Mutating a nanobody against 3-demethylubiquinone-9 3-methyltransferase

The nanobody in this study covered a patch of 3-demethylubiquinone-9 3-methyltransferase, from the Terrabacteria group, where the ends of two helices run into loops. This surface offered small nonpolar side chains, acidic glutamates and exposed backbone. All structures and outcomes described here were computed, and none was measured in an experiment.

The target sequence was: MPERYWNHNVAFHDELVADAATRGGRAIDVGCGEGLLLERLAEVCEEVVGIDLDPVTVERARARLDGTAGTTVLGADILDPASTRGLGVFQTVSCVAVLHHLPLESGLGHLAGLVAPGGRLIVVGLAANKSAWDWIVSGLAVLPIRAAGIWHHETPDIGVPLAEPSESLAEIRRAAARLLPGSRVRRRLYYRYTLVWDR

The starting nanobody was: EVQLQASGGGLVQAGGSLRLSCAASRSVSSMFINGWYRQAPGKQRELVASIFRSGIIAYPDSVKGRFAISRDNAENTVYLQMNSLKPEDTAVYYCNTREKLGEDFWGQGTQVTVSS

Predicted structure:
Amino acid sequence: MPERYWNHNVAFHDELVADAATRGGRAIDVGCGEGLLLERLAEVCEEVVGIDLDPVTVERARARLDGTAGTTVLGADILDPASTRGLGVFQTVSCVAVLHHLPLESGLGHLAGLVAPGGRLIVVGLAANKSAWDWIVSGLAVLPIRAAGIWHHETPDIGVPLAEPSESLAEIRRAAARLLPGSRVRRRLYYRYTLVWDR
Amino acid sequence: EVQLQASGGGLVQAGGSLRLSCAASRSVSSMFINGWYRQAPGKQRELVASIFRSGIIAYPDSVKGRFAISRDNAENTVYLQMNSLKPEDTAVYYCNTREKLGEDFWGQGTQVTVSS
């Protein structure tokens, strides 16, 4: 069953669609890729908007959604207000596997700005924690390099050079607590996390 | 135009069950969404359950695990099975159907009263 390897992606899409169905209305998928999630969201939302930076990807998403009522795919940069001006706000804002490519606080702020009153932001991100943890475990075999590095650590990046993978989950939790009060961040399987914020 | 007739409400003790029915004058399977809403006195109407044309079903957290929506396409009827009822579920229950980007159709409400 070769397609089983993406069952966990399908499960997150199923979860997102089921959640969006409780609100209906308008949904936007930021970094929509080729529109797989958009096509599913269109089953439960009246209007669905997808944005992506890559014009080839946008073209493929448009082709996928051709003939599906209430769908729009745009080439847009979420960080550029001119790109998203006029879109209004959405009952569901999704961002799947995209936030880690953006400046965290700016990205969260722009995403939050798309959320309608009573709407929800849902981020599914890839946390390097598990990979970083696995990487750290493997990297312990190179302790001599770390020992040499510590002596010039008058500016200790956590004091252990091996321990500073860009652990984004802790940073995400801190930024979310500050920028999106009431948000919930949960570690998920397969090196993923979910961030949910209700406006 | 679609006409909807809701029935099955009544008085029940907390912990009890009721099954609501919504008979439609037209096919329920062709509509984008069929749903149940409720409105308690002094509150806004709120979604209780929905079933989409695709078969996707949605519940808000307040009823998830206790209520079940289903449809019978042959009888053009949508059901709401309500279990483990609480006094907070007391409301007038309305069925609704809608075409995508189109007009809403509402049934008359049926009263559900859950006594403590």

At the start, the binder's F32 in CDR1 lay against target residues E43, V44, C45 and E46. Binder residues F52, I56 and A58 in CDR2, with framework L47, covered the target's A21, T22, E43 and V44. In CDR3, R98, K100 and L101 surrounded target E46. Each trial was made from the best design so far and compared with it.

The first trial tried F32V, and predicted binding dropped sharply. The phenylalanine had spanned the target from E43 to E46, whereas the valine variant could not be placed reliably. Valine was probably too short to cover that stretch, and F32 stayed.

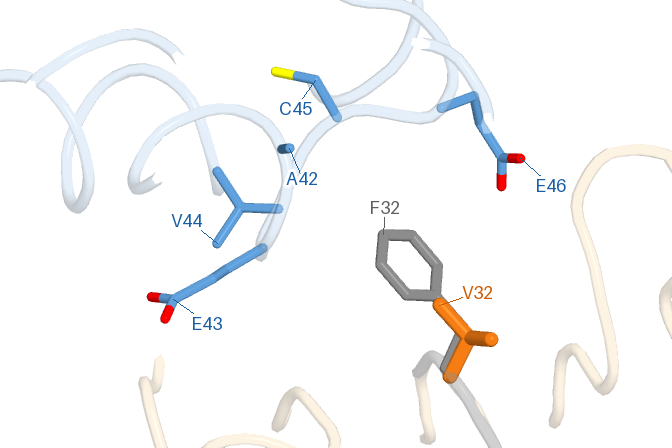
F32V overlaid on the earlier pose, with the old side chain gray, the new one orange and target residues A42 to E46 blue. Throughout, dashed lines are the polar contacts of just the one model drawn; the discussion ignores those that don't recur across predictions.

The takeaway for L101I was that modelled binding deteriorated badly. This CDR3 leucine had rested on target E46 and hydrogen-bonded to it through its own backbone. With isoleucine, no convincing complex emerged, perhaps because branching closer to the backbone disturbed that bond. The mutation was dropped.

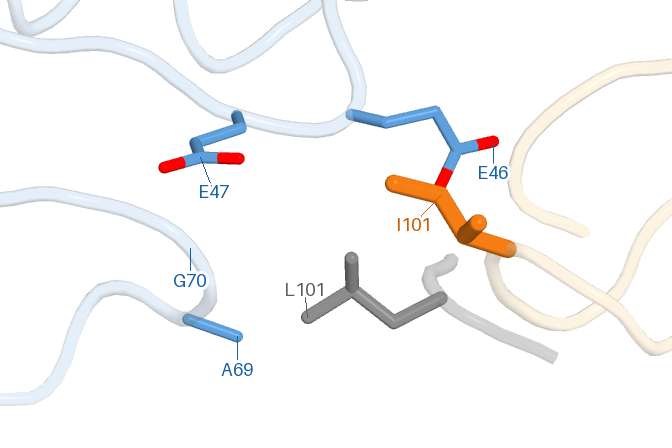
L101I overlaid on the earlier pose, near target E46, E47, A69 and G70.

Binding was evaluated for S54D/Y59S/K100M, which hurt it greatly in the prediction. In CDR2, S54 and Y59 had only grazed target E43 and T22, respectively, while K100 had hydrogen-bonded to the backbone of target A42 and A69. Methionine cannot donate those bonds, and aspartate may have repelled E43. With no dependable pose, the causes could not be separated, and the set was discarded.

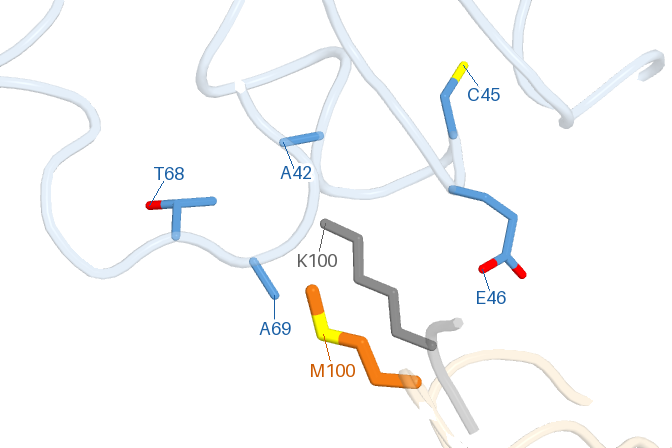
K100M overlaid on the earlier pose, near target A42, E46 and A69.

As for F32L/S54M/I56V, predicted affinity was much weaker. The binder's F32 and I56 had both leaned on target E43 and V44. Shrinking them while enlarging position 54 plausibly spoiled the fit, although the new arrangement was uncertain. None of the mutations was kept.

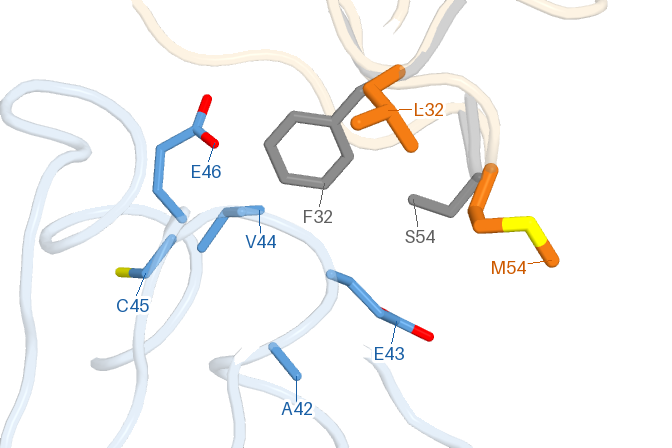
F32L and S54M overlaid on the earlier pose, beside target A42 to E46.

The next trial tried I57L/R98K/E99P, and computed binding dropped. K98 kept the salt bridge to target E46 and also packed against it, while CDR2 position 57 remained without a lasting contact. However, E99's faint touch on E46 disappeared, and binder L101 lost both its hydrogen bond and its packing there. Proline may have reshaped CDR3. The starting design remained the best so far.

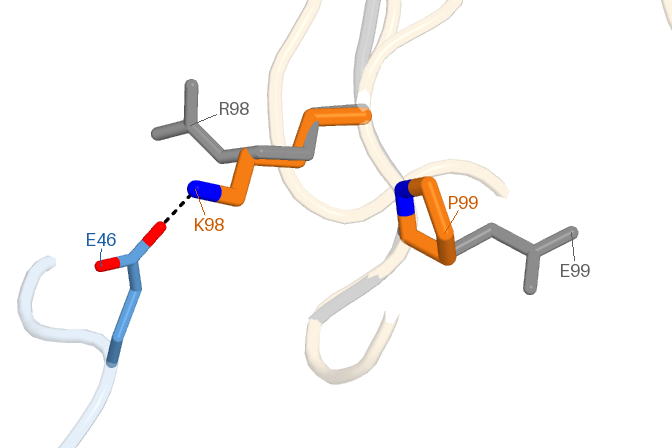
R98K and E99P beside target E46.

For R98G, the takeaway was a steep deterioration in predicted binding. Glycine removed the side chain that had formed a salt bridge with target E46, and the binder no longer settled into a clear position. Both lost charge and added loop flexibility could have contributed, and R98 stayed.

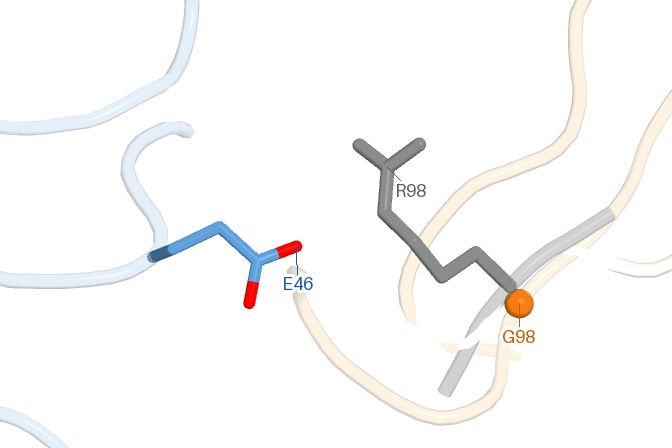
R98G overlaid on the earlier pose, beside target E46.

Binding was evaluated for S29A, which was predicted to help. Neither serine nor alanine at this CDR1 position made a steady target contact, but binder S54 now packed against target E43. The benefit therefore seemed indirect, and the contacts did not reveal how it arose. S29A was carried forward in the new best design so far.

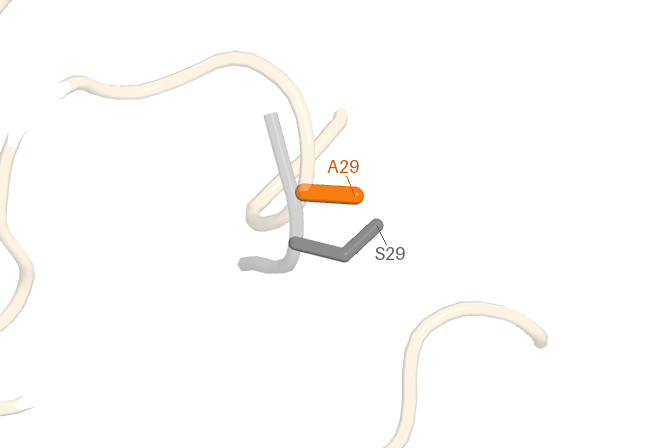
S29A, with no target residue close enough to be drawn.

In the case of I56L, expected affinity weakened greatly. Isoleucine had sat against target V44, and its isomer gave no trustworthy pose. Because the two are alike in size and hydrophobicity, side-chain shape probably mattered here. I56 was retained.

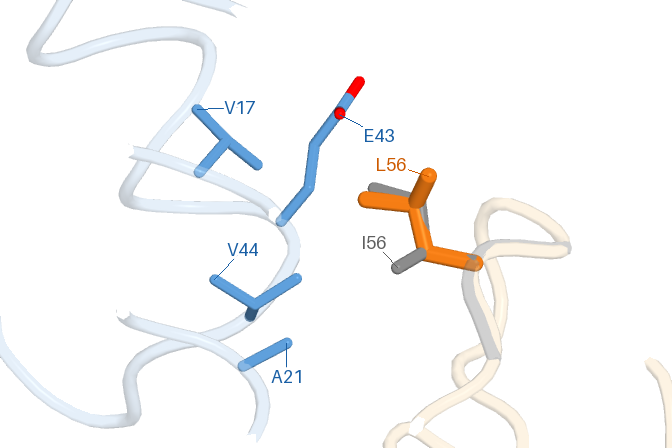
I56L overlaid on the earlier pose, near target V17, A21, E43 and V44.

When F52A/S54V/I56Q was tried, modelled binding fell sharply. These CDR2 residues had together covered target A21, E43 and V44. Removing the ring and putting a polar glutamine beside V44 likely dismantled a hydrophobic patch, though the variant could not be located with confidence. The set was rejected.

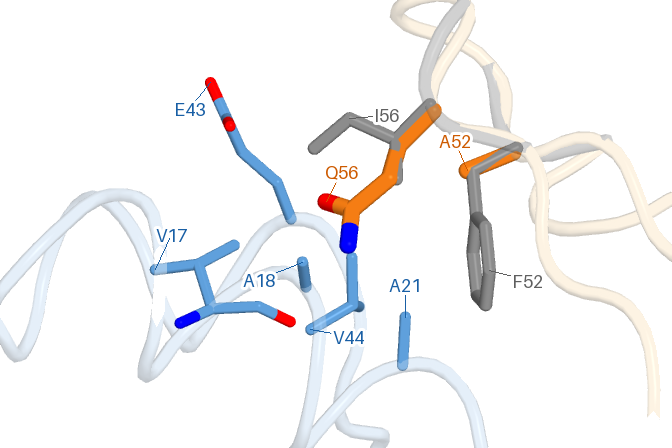
I56Q and F52A overlaid on the earlier pose, near target A21, E43 and V44.

The takeaway for F52I/S54A/R98W was that predicted binding deteriorated severely. The binder gave up the ring against target A21 and V44, the serine against E43 and the charge paired with E46. No reliable complex was found, and any of these losses might have been responsible. The S29A design stayed in place.

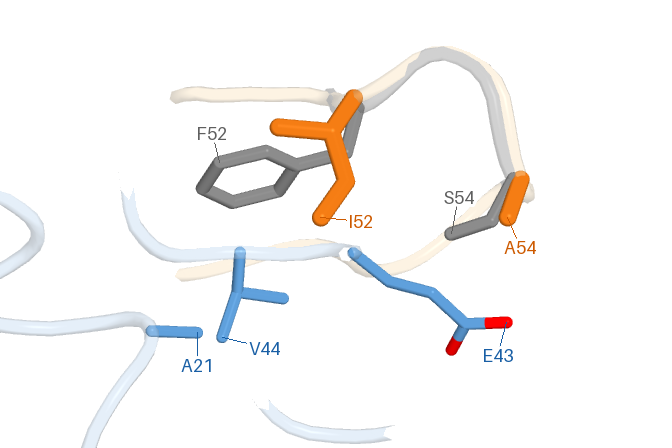
F52I and S54A overlaid on the earlier pose, near target A21, E43 and V44.

Binding was evaluated for F52Y/R98K/E103P, which helped it greatly in the prediction. Y52 preserved the packing on target A21 and V44 and added hydrogen bonds to the backbone of both. A hydroxyl suits helix ends, where backbone carbonyls often lack partners. K98 kept the salt bridge with target E46 and packed against it, while binder L101 gained contact with target A69. Position 103 in CDR3 made no steady contact before or after, but proline may have stiffened the loop, and it removed a negative charge from a binder facing an acidic patch. No single mutation could be credited, and all three joined the best design so far.

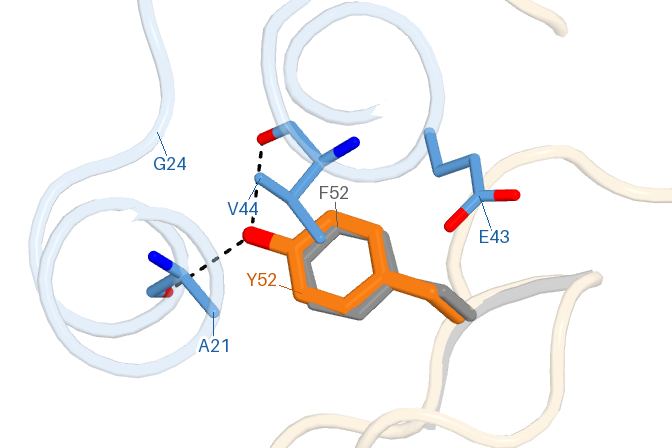
F52Y beside target A21, G24, E43 and V44.

As for L101Y, computed affinity became far weaker. Leucine had fitted against target E46 and A69 while its backbone bonded to E46. The bulkier tyrosine may have crowded that space, but its placement was too uncertain to tell. L101 stayed.

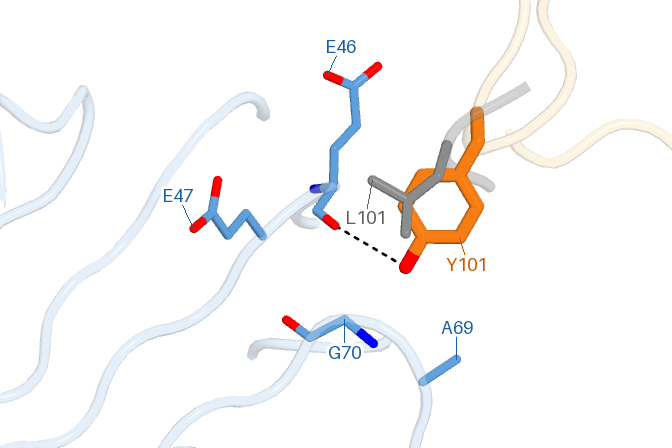
L101Y near target E46, E47, A69 and G70.

Another trial tried F32W/I56L/K98Y, and predicted binding dropped steeply. It enlarged the ring lying along target E43 to E46, reshaped the contact with V44 and removed the salt bridge to E46, leaving no credible pose. I56L had already done badly alone, so the rejected set said little about tryptophan itself.

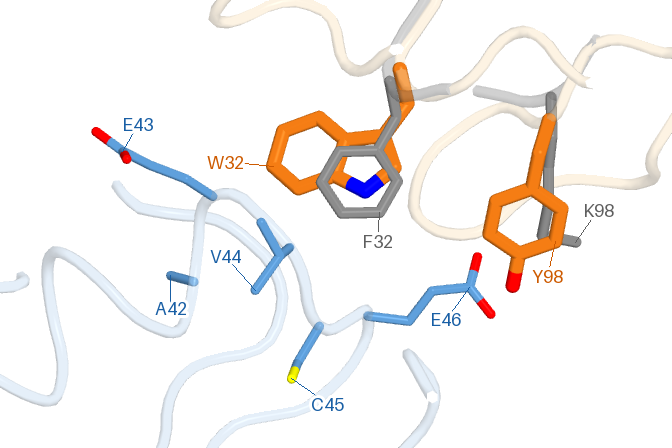
F32W and K98Y overlaid on the earlier pose, beside target A42 to E46.

For F32N/Y52V/K100N, the takeaway was much poorer modelled binding. Both rings that had met target V44 were gone, as was the lysine that had reached the backbone of target A42 and A69. The shorter replacements probably could not span those distances. The binding position became uncertain, and the set was abandoned.

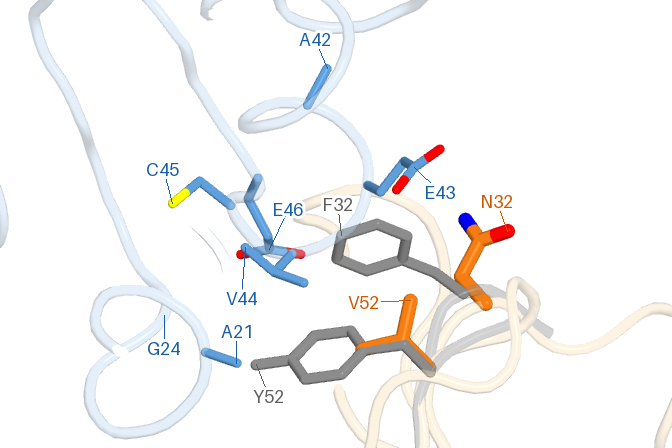
Y52V and F32N overlaid on the earlier pose, near target A21, G24 and A42 to E46.

Binding was evaluated for L101E, which was predicted to hurt it badly. Glutamate made a hydrogen bond to the backbone of target G70, but the leucine's bond to E46 and its packing on E46 and A69 were lost. Binder D104 also came close to the like-charged target E46. The new bond apparently could not offset these costs, and leucine was kept.

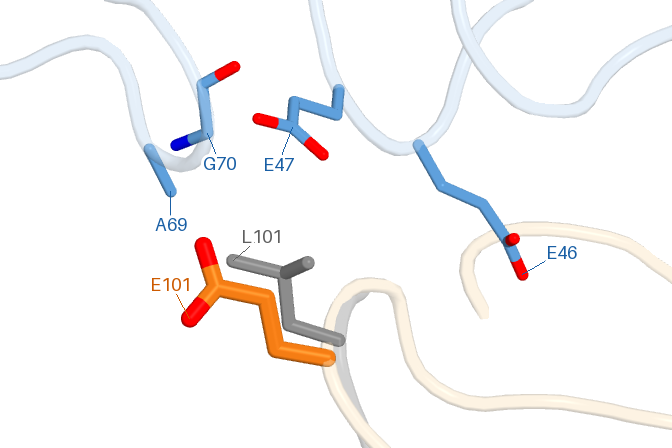
L101E near target E46, E47, A69 and G70.

The best design overall carried S29A/F52Y/R98K/E103P. It was predicted to bind far better than the start, with moderate confidence in its modelled interface.

Its sequence was: EVQLQASGGGLVQAGGSLRLSCAASRSVASMFINGWYRQAPGKQRELVASIYRSGIIAYPDSVKGRFAISRDNAENTVYLQMNSLKPEDTAVYYCNTKEKLGPDFWGQGTQVTVSS

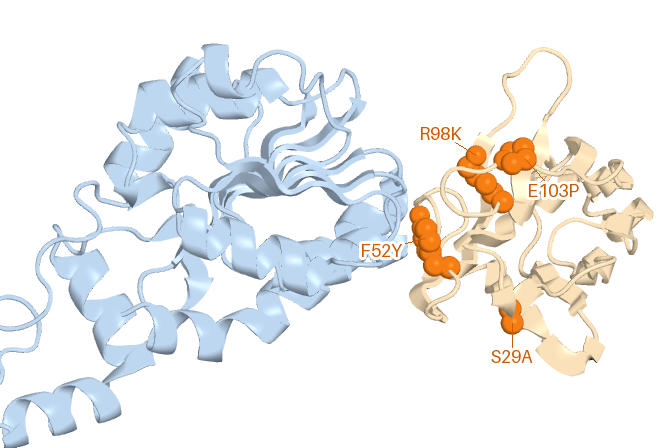
The final complex, with the target pale blue, the binder pale orange and the side chains that differ from the start as orange spheres.

Against this target, the predictions favored aromatic binder residues over the helix ends: phenylalanine at 32 along target E43 to E46, and tyrosine at 52, able both to pack on A21 and V44 and to bond to their backbone. Binder S54, I56 and A58 completed that face, and alanine at 29 seemed to help indirectly. In CDR3, the predictions favored a positive charge at 98 for target E46, lysine at 100 for the backbone of target A42 and A69, and leucine at 101. They argued against shrinking the rings, removing those positive charges or bringing acidic side chains near target E46. Even swapping leucine and isoleucine at binder positions 56 or 101 carried a large predicted cost.